Engineer: What is the target?

Analyst: It is phosphopantetheine adenylyltransferase from Methanocorpusculum sp., an enzyme of coenzyme A biosynthesis. The site combines short helices and loops, with exposed hydrophobic side chains, accessible backbone and several arginines.

Engineer: The target sequence is: MRVIVGGTFDLLHAGHKALLSCAFEKAGEGGAVYIGLSADSFANRKSHPVHPYAERRAKLIRWIESAGFSASHSYTIEPLYGQYGEALSAEFDALVVSFETYPAGERINEMRKAAGRSPVELVRVPCVTAEDGKAVSTTRIYEGEVTQSGAVLR

The starting design, a 94-residue minibinder, is: SNEELTEDDLEWVEEFLSFLKKQVEGQKAIIGLFYVLAFYEDVKKFDKNERMKELAEKIYEIGEKILEEHPEISGEEFYKMFEKEAKEVLERFQ

How does it sit, and how firm is the evidence?

Analyst: All structures and binding effects here are computed, and none is measured. The binder's first two helices lie against target residues around Ser41 to Lys46, Tyr81 to Ser89 and Arg107 to Arg117. Each trial makes swaps in the incumbent, the best binder so far.

Engineer: Trial 1 changes Leu37 to Phe in the binder's second helix, where the leucine rests on target Met111. What happens?

Analyst: It scores below the incumbent. The ring only grazes target Arg107 and Met111, and binder Glu41 loses its hydrogen bond to target Tyr84. A rigid ring probably fits here less well than leucine, despite new contacts elsewhere.

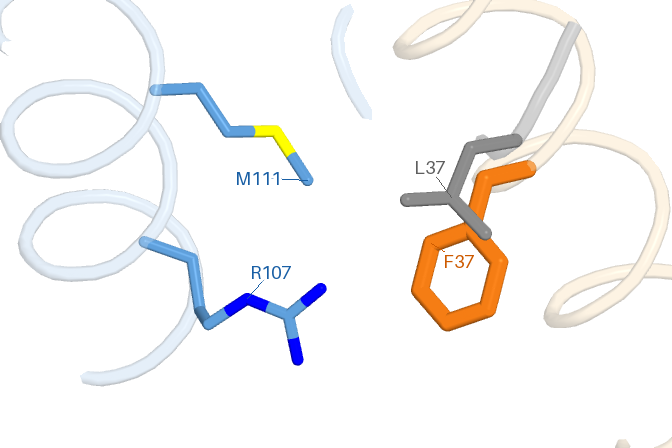
Leu37 to Phe beside target Arg107 and Met111, with the old side chain gray, the new one orange and target residues blue. Dashes in these pictures mark polar contacts in a single prediction; the text goes by what most predictions agree on, which may be fewer bonds.

Engineer: Trial 2 combines Glu15 to Asp, Gln23 to Ala and Leu37 to Ile. In the first helix, Glu15 hydrogen-bonds to target Ser41 and lies against Tyr81, while Gln23 bonds to target Ser89. Leu37 meets target Met111.

Analyst: The modelled interface deteriorates. Asp15 and Ile37 keep their partners, but alanine cannot make the Ser89 bond, and binder Gln27 and Tyr35 each lose a bond to target backbone. That thinner polar network may explain it, though no swap is isolated.

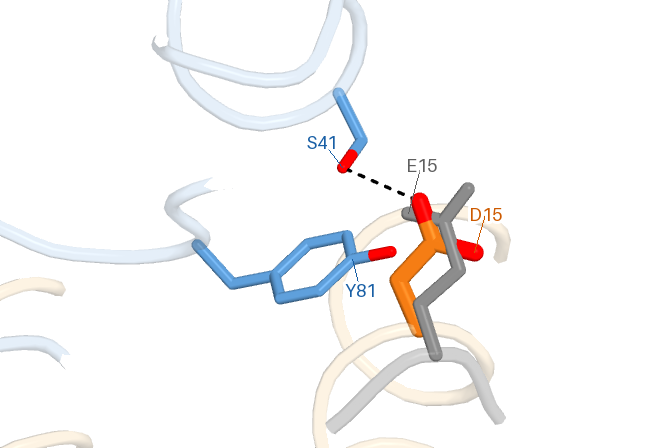
Glu15 to Asp, with target Ser41 and Tyr81.

Engineer: Trial 3 is Asp8 to Gly, early in the first helix. The aspartate's backbone hydrogen-bonds to target Arg45.

Analyst: This is predicted to improve binding, so Gly8 is carried forward. It hardly reaches Arg45, while binder Glu11 and Trp12 now lean on target Ser41. Glycine may let the helix end settle differently, but the contacts don't establish why that helps.

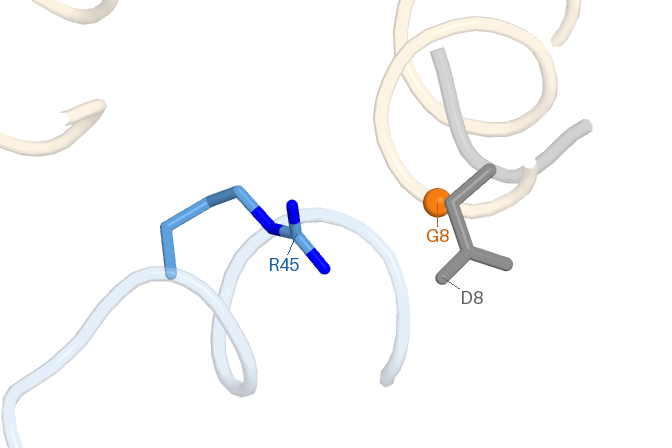
Asp8 to Gly, with target Arg45.

Engineer: Trial 4 pairs Glu11 to Lys with Phe34 to Leu. Glu11 touches target Ser41, and Phe34, in the second helix, covers target Met111, Ala114 and Ala115.

Analyst: The pair scores above the incumbent, and both swaps stay. Lys11 has little contact with Ser41, Leu34 retains Met111 and Ala115, and binder Phe46 gains contact with target Arg45. Leucine may fit this hydrophobic patch more easily, but the charge reversal could matter too.

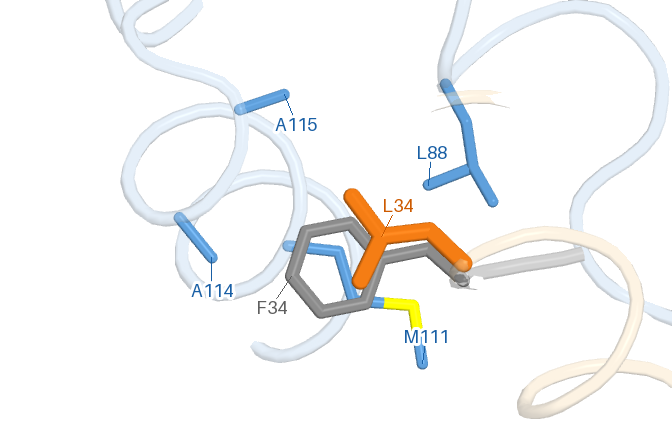
Phe34 to Leu, with target Leu88, Met111, Ala114 and Ala115.

Engineer: Trial 5 brings Glu41 to Val, Lys45 to His and Asp47 to Glu. In the second helix, Glu41 hydrogen-bonds to target Tyr84 and forms a salt bridge with Arg107, and Lys45 bonds to target Gln83. Asp47, in a loop, just brushes target Arg45.

Analyst: The modelled interface deteriorates sharply. Val41 merely skims Tyr84, and His45 has no lasting partner. Glu47 gains a salt bridge with Arg45, which apparently cannot offset the lost polar links.

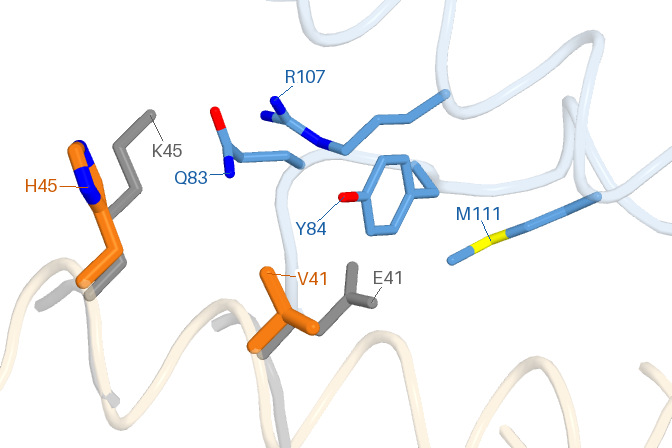
Glu41 to Val and Lys45 to His, with target Gln83, Tyr84 and Arg107.

Engineer: What about trial 6, with Phe19 to Trp, Gln23 to His and Glu41 to Val? Phe19, in the first helix, lies on target Tyr81 and Gly85. Gln23 bonds to target Ser89, and Glu41 holds target Tyr84 and Arg107.

Analyst: It scores far below the incumbent. Trp19 keeps the same partners, His23 bonds to target Glu86 instead, and binder Tyr35 lets go of target Gly85. Val41 again makes neither polar link, so it is a suspect shared with trial 5.

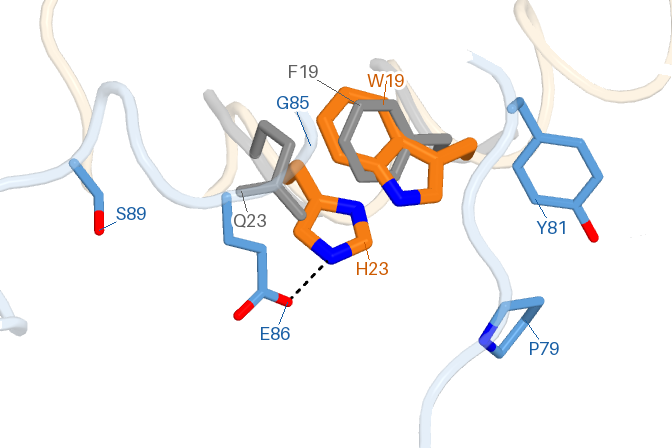
Phe19 to Trp and Gln23 to His, with target Tyr81, Gly85, Glu86 and Ser89.

Engineer: Trial 7 makes Leu34 to Phe, Tyr35 to Thr and Asp42 to Leu, all in the second helix. Leu34 touches target Met111 and Ala115. Tyr35 nestles against target Gly85, Leu88 and Ser89, bonding to Ser89 and nearby backbone. Asp42 meets target Gly82 and bonds to Gln83, including its backbone.

Analyst: These are predicted to impair binding severely. The binder has no reliable placement, so new contacts can't be read. Phe34 was compatible with the starting interface, which points toward the loss of hydrogen bonding at 35, 42 or both.

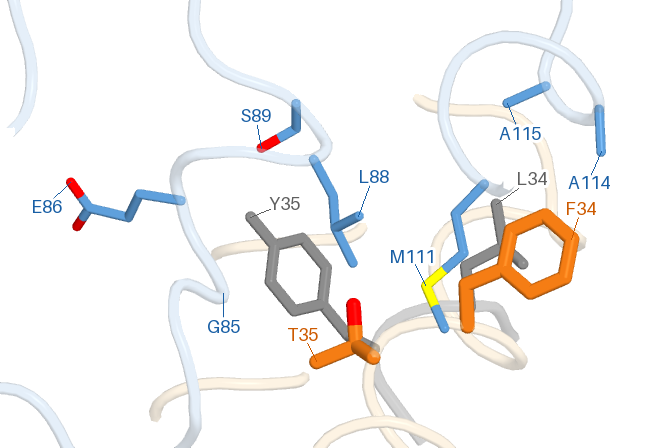
Tyr35 to Thr and Leu34 to Phe, with target Gly85, Leu88, Ser89 and Met111.

Engineer: Trial 8 takes Ala38 to Ser and Glu41 to Asp. Ala38, mid-helix, sits against target Tyr84, and Glu41 links to that tyrosine and target Arg107.

Analyst: The design scores below the incumbent. Ser38 still touches Tyr84, and Asp41 keeps the salt bridge but loses the tyrosine bond. Shorter reach at 41 could be responsible, as could a hydroxyl in a snug hydrophobic spot.

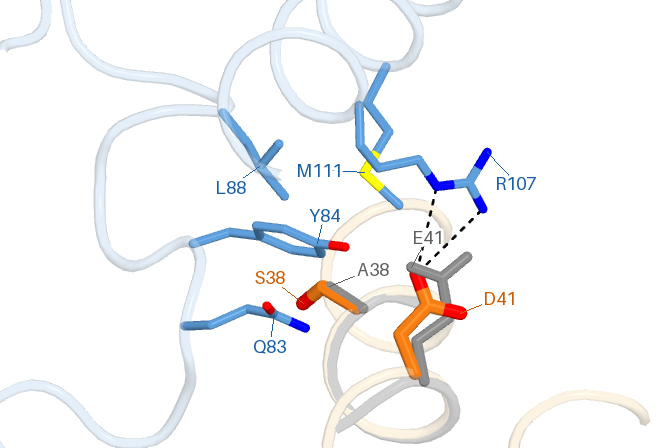
Glu41 to Asp and Ala38 to Ser, with target Tyr84 and Arg107.

Engineer: Trial 9 has Trp12 to Tyr, Glu15 to Asp and Phe46 to Leu. Trp12 contacts target Ser41, Phe42 and Arg45 and bonds to the Tyr81 backbone. Glu15 engages target Ser41 and Tyr81. Phe46, ending the second helix, touches target Phe42, Arg45, Lys46 and Gln83.

Analyst: It scores about level with the incumbent, which stays. Tyr12 keeps Ser41 and Phe42, Asp15 keeps its partners, and Leu46 keeps only Phe42. Binder Asp9 also loses its salt bridge with target Arg45. This end seems tolerant, perhaps because Phe42 remains covered.

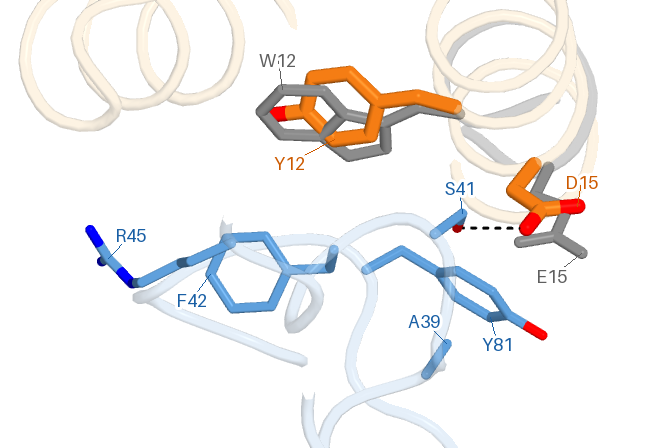
Trp12 to Tyr and Glu15 to Asp, with target Ser41, Phe42, Arg45 and Tyr81.

Engineer: Trial 10 is Ile31 to Met, Glu64 to Lys and Leu90 to Ile. Ile31, in the second helix, only skirts target Leu88, Ser89, Ala115 and Arg117. The others, in the third and fourth helices, have no regular target contact.

Analyst: The modelled interface improves, and all three are carried forward. Met31 settles onto Leu88 and Ser89, and binder Leu34 gains target Ala114, though a little packing is lost elsewhere. Methionine's flexible reach is a plausible cause, but the distant swaps may contribute.

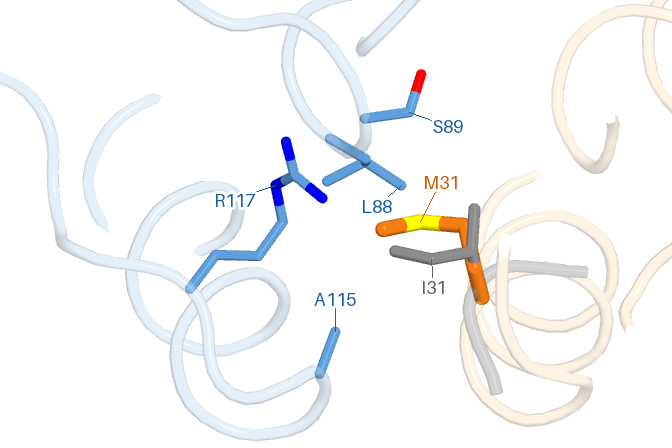
Ile31 to Met, with target Leu88, Ser89, Ala115 and Arg117.

Engineer: Trial 11 is Glu15 to Asp alone. The glutamate still bonds to target Ser41 and rests on Tyr81.

Analyst: Predicted binding is essentially unchanged, and Glu15 stays. Aspartate makes the same contacts, so either length seems adequate. That suggests the other swaps caused the decline in trial 2.

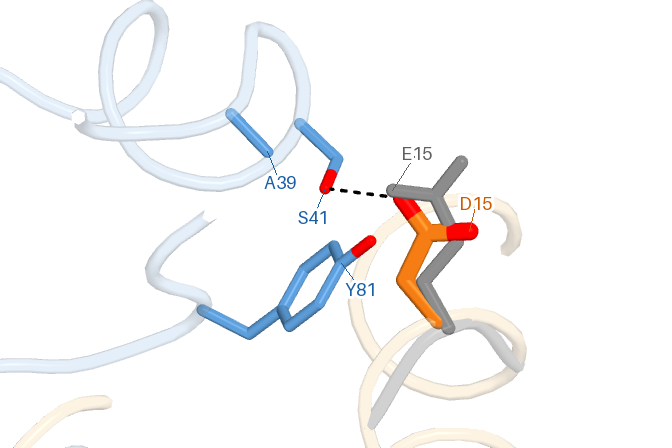
Glu15 to Asp, with target Ala39, Ser41 and Tyr81.

Engineer: Trial 12 groups Gln23 to Asn, Tyr35 to Asn and Phe46 to His. Gln23 bonds to target Ser89. Tyr35 bonds to target Gly85 and Ser89 and lies against Leu88 and Ser89. Phe46 touches target Phe42 and Gln83.

Analyst: This is predicted to impair binding greatly. Asn23 keeps its bond and His46 meets target Phe42 and Arg45, but Asn35 scarcely reaches Gly85 and Leu88. Losing tyrosine's bulk and bonds together is the likeliest cause.

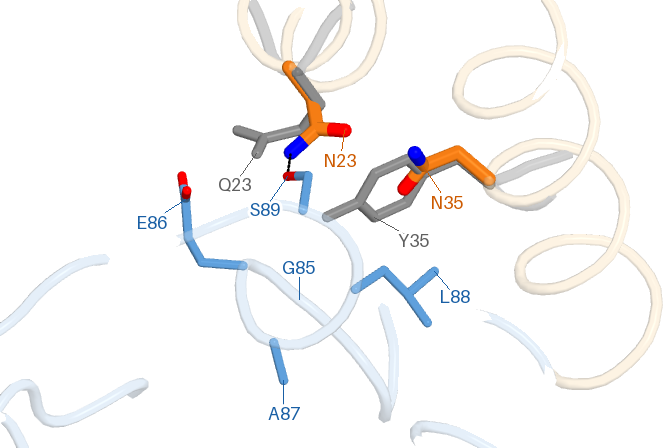
Tyr35 to Asn and Gln23 to Asn, with target Gly85, Leu88 and Ser89.

Engineer: In trial 13 it's Gly8 to Arg, Ala38 to Gln and Phe46 to Ile. Gly8 is marginally near target Arg45, Ala38 fits against target Tyr84 and Met111, and Phe46 against target Phe42 and Gln83.

Analyst: The modelled interface deteriorates. Arg8 contacts target Ser41 and bonds to the Asn44 backbone, but brings positive charge close to Arg45. Gln38 trades Tyr84 for target Leu88, and Ile46 touches Phe42 and Arg45. Binder Tyr35, Glu41 and Asp42 each lose a hydrogen bond, though Tyr35 gains another. Crowding at 38 or repulsion at 8 could explain it.

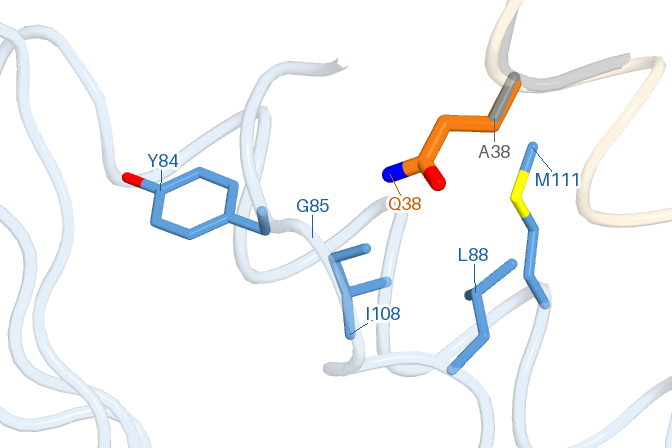
Ala38 to Gln, with target Tyr84, Leu88 and Met111.

Engineer: Trial 14 tries Phe19 to Leu and Glu41 to Pro. Phe19 covers target Tyr81 and Gly85, and Glu41 ties into target Tyr84 and Arg107.

Analyst: It scores far below the incumbent, with no dependable binding arrangement. Proline removes the carboxylate and tends to disrupt helices, a likely cause, though the missing ring at 19 may add to it.

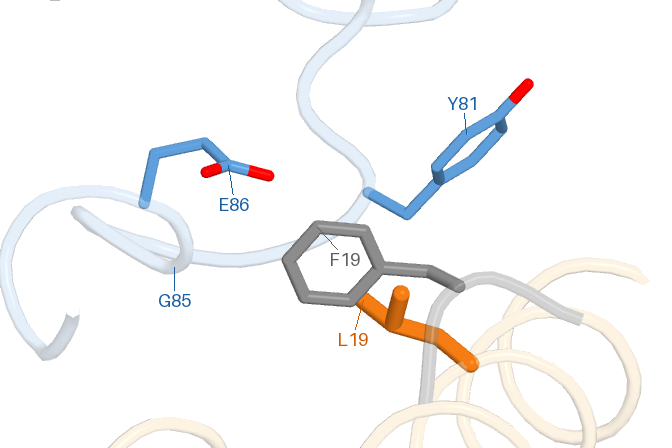
Phe19 to Leu, with target Tyr81, Gly85 and Glu86.

Engineer: Trial 15 changes only Tyr35 to Glu. The tyrosine presses on target Leu88 and Ser89 and bonds to Gly85 and Ser89.

Analyst: The swap is predicted to impair binding. Glu35 keeps only the Leu88 contact. Its carboxylate cannot donate a hydrogen bond to backbone carbonyls, so tyrosine's hydroxyl and ring probably suit this spot better.

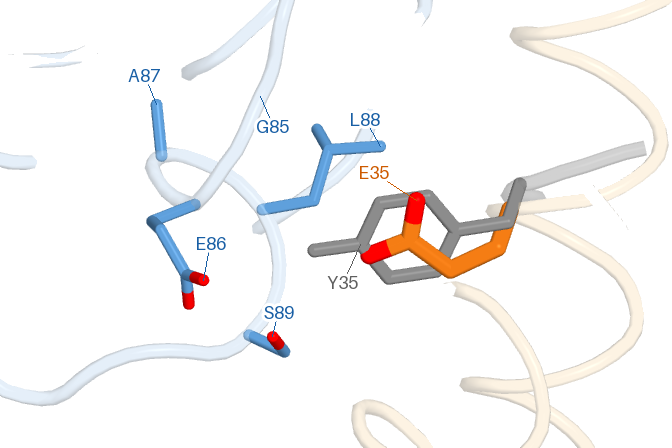
Tyr35 to Glu, with target Gly85, Leu88 and Ser89.

Engineer: Trial 16 joins Glu41 to Asp with Phe46 to Val. Glu41 links to target Tyr84 and Arg107, and Phe46 rests on target Phe42 and Gln83.

Analyst: This pair scores below the incumbent. Asp41 keeps both links this time, while Val46 touches only target Arg45. Uncovering Phe42 may be the cost, although aspartate's shorter reach can't be excluded.

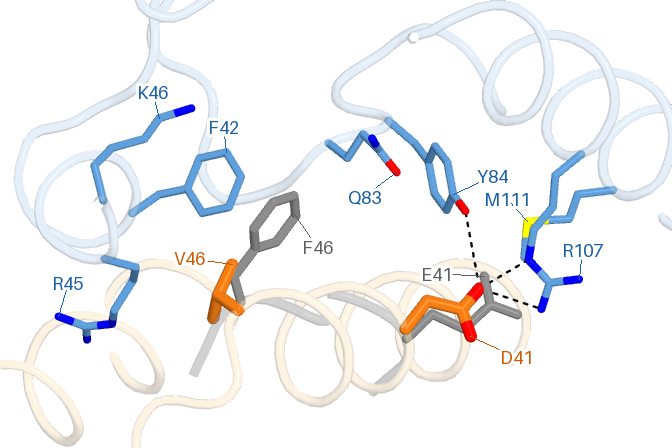
Glu41 to Asp and Phe46 to Val, with target Phe42, Arg45, Tyr84 and Arg107.

Engineer: Which design is best overall?

Analyst: The one from trial 10, carrying Asp8 to Gly, Glu11 to Lys, Ile31 to Met, Phe34 to Leu, Glu64 to Lys and Leu90 to Ile. It scores far above the start, and its interface is predicted with confidence.

Its sequence is: SNEELTEGDLKWVEEFLSFLKKQVEGQKAIMGLLYVLAFYEDVKKFDKNERMKELAEKIYEIGKKILEEHPEISGEEFYKMFEKEAKEVIERFQ

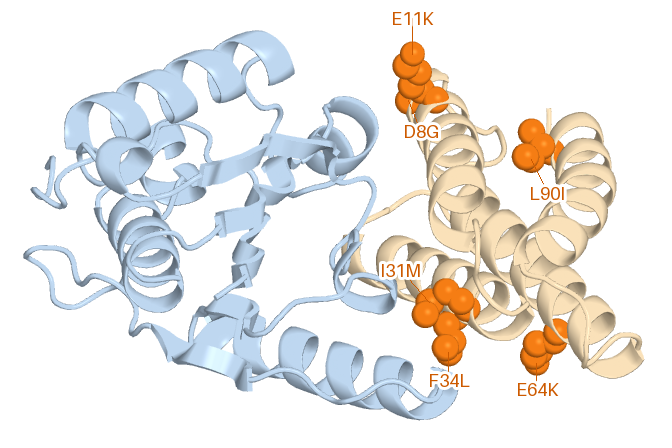
The whole final complex, with the target pale blue, the binder pale orange and side chains that differ from the start as orange spheres.

Engineer: So what does this target want from a binder?

Analyst: The predictions favor a second helix with Tyr35 against target Gly85, Leu88 and Ser89, and Glu41 reaching target Tyr84 and Arg107, although position 41 never changes alone. Around them, they favor flexible hydrophobic side chains, Met31, Leu34 and Leu37, over target Leu88, Met111 and Ala115, with a small Ala38 between. The best design also keeps binder Asp42 and Lys45 bonded to target Gln83, Gln23 bonded to target Ser89, and Phe19 on target Tyr81.

At the other end, they favor Gly8, accept either acid at 15, and suggest keeping target Phe42 covered by an aromatic at 12 and a sizeable hydrophobic residue at 46. They argue against replacing Tyr35 or putting phenylalanine at 37 and, less directly, against removing the acid at 41, enlarging 38 or placing positive charge beside target Arg45.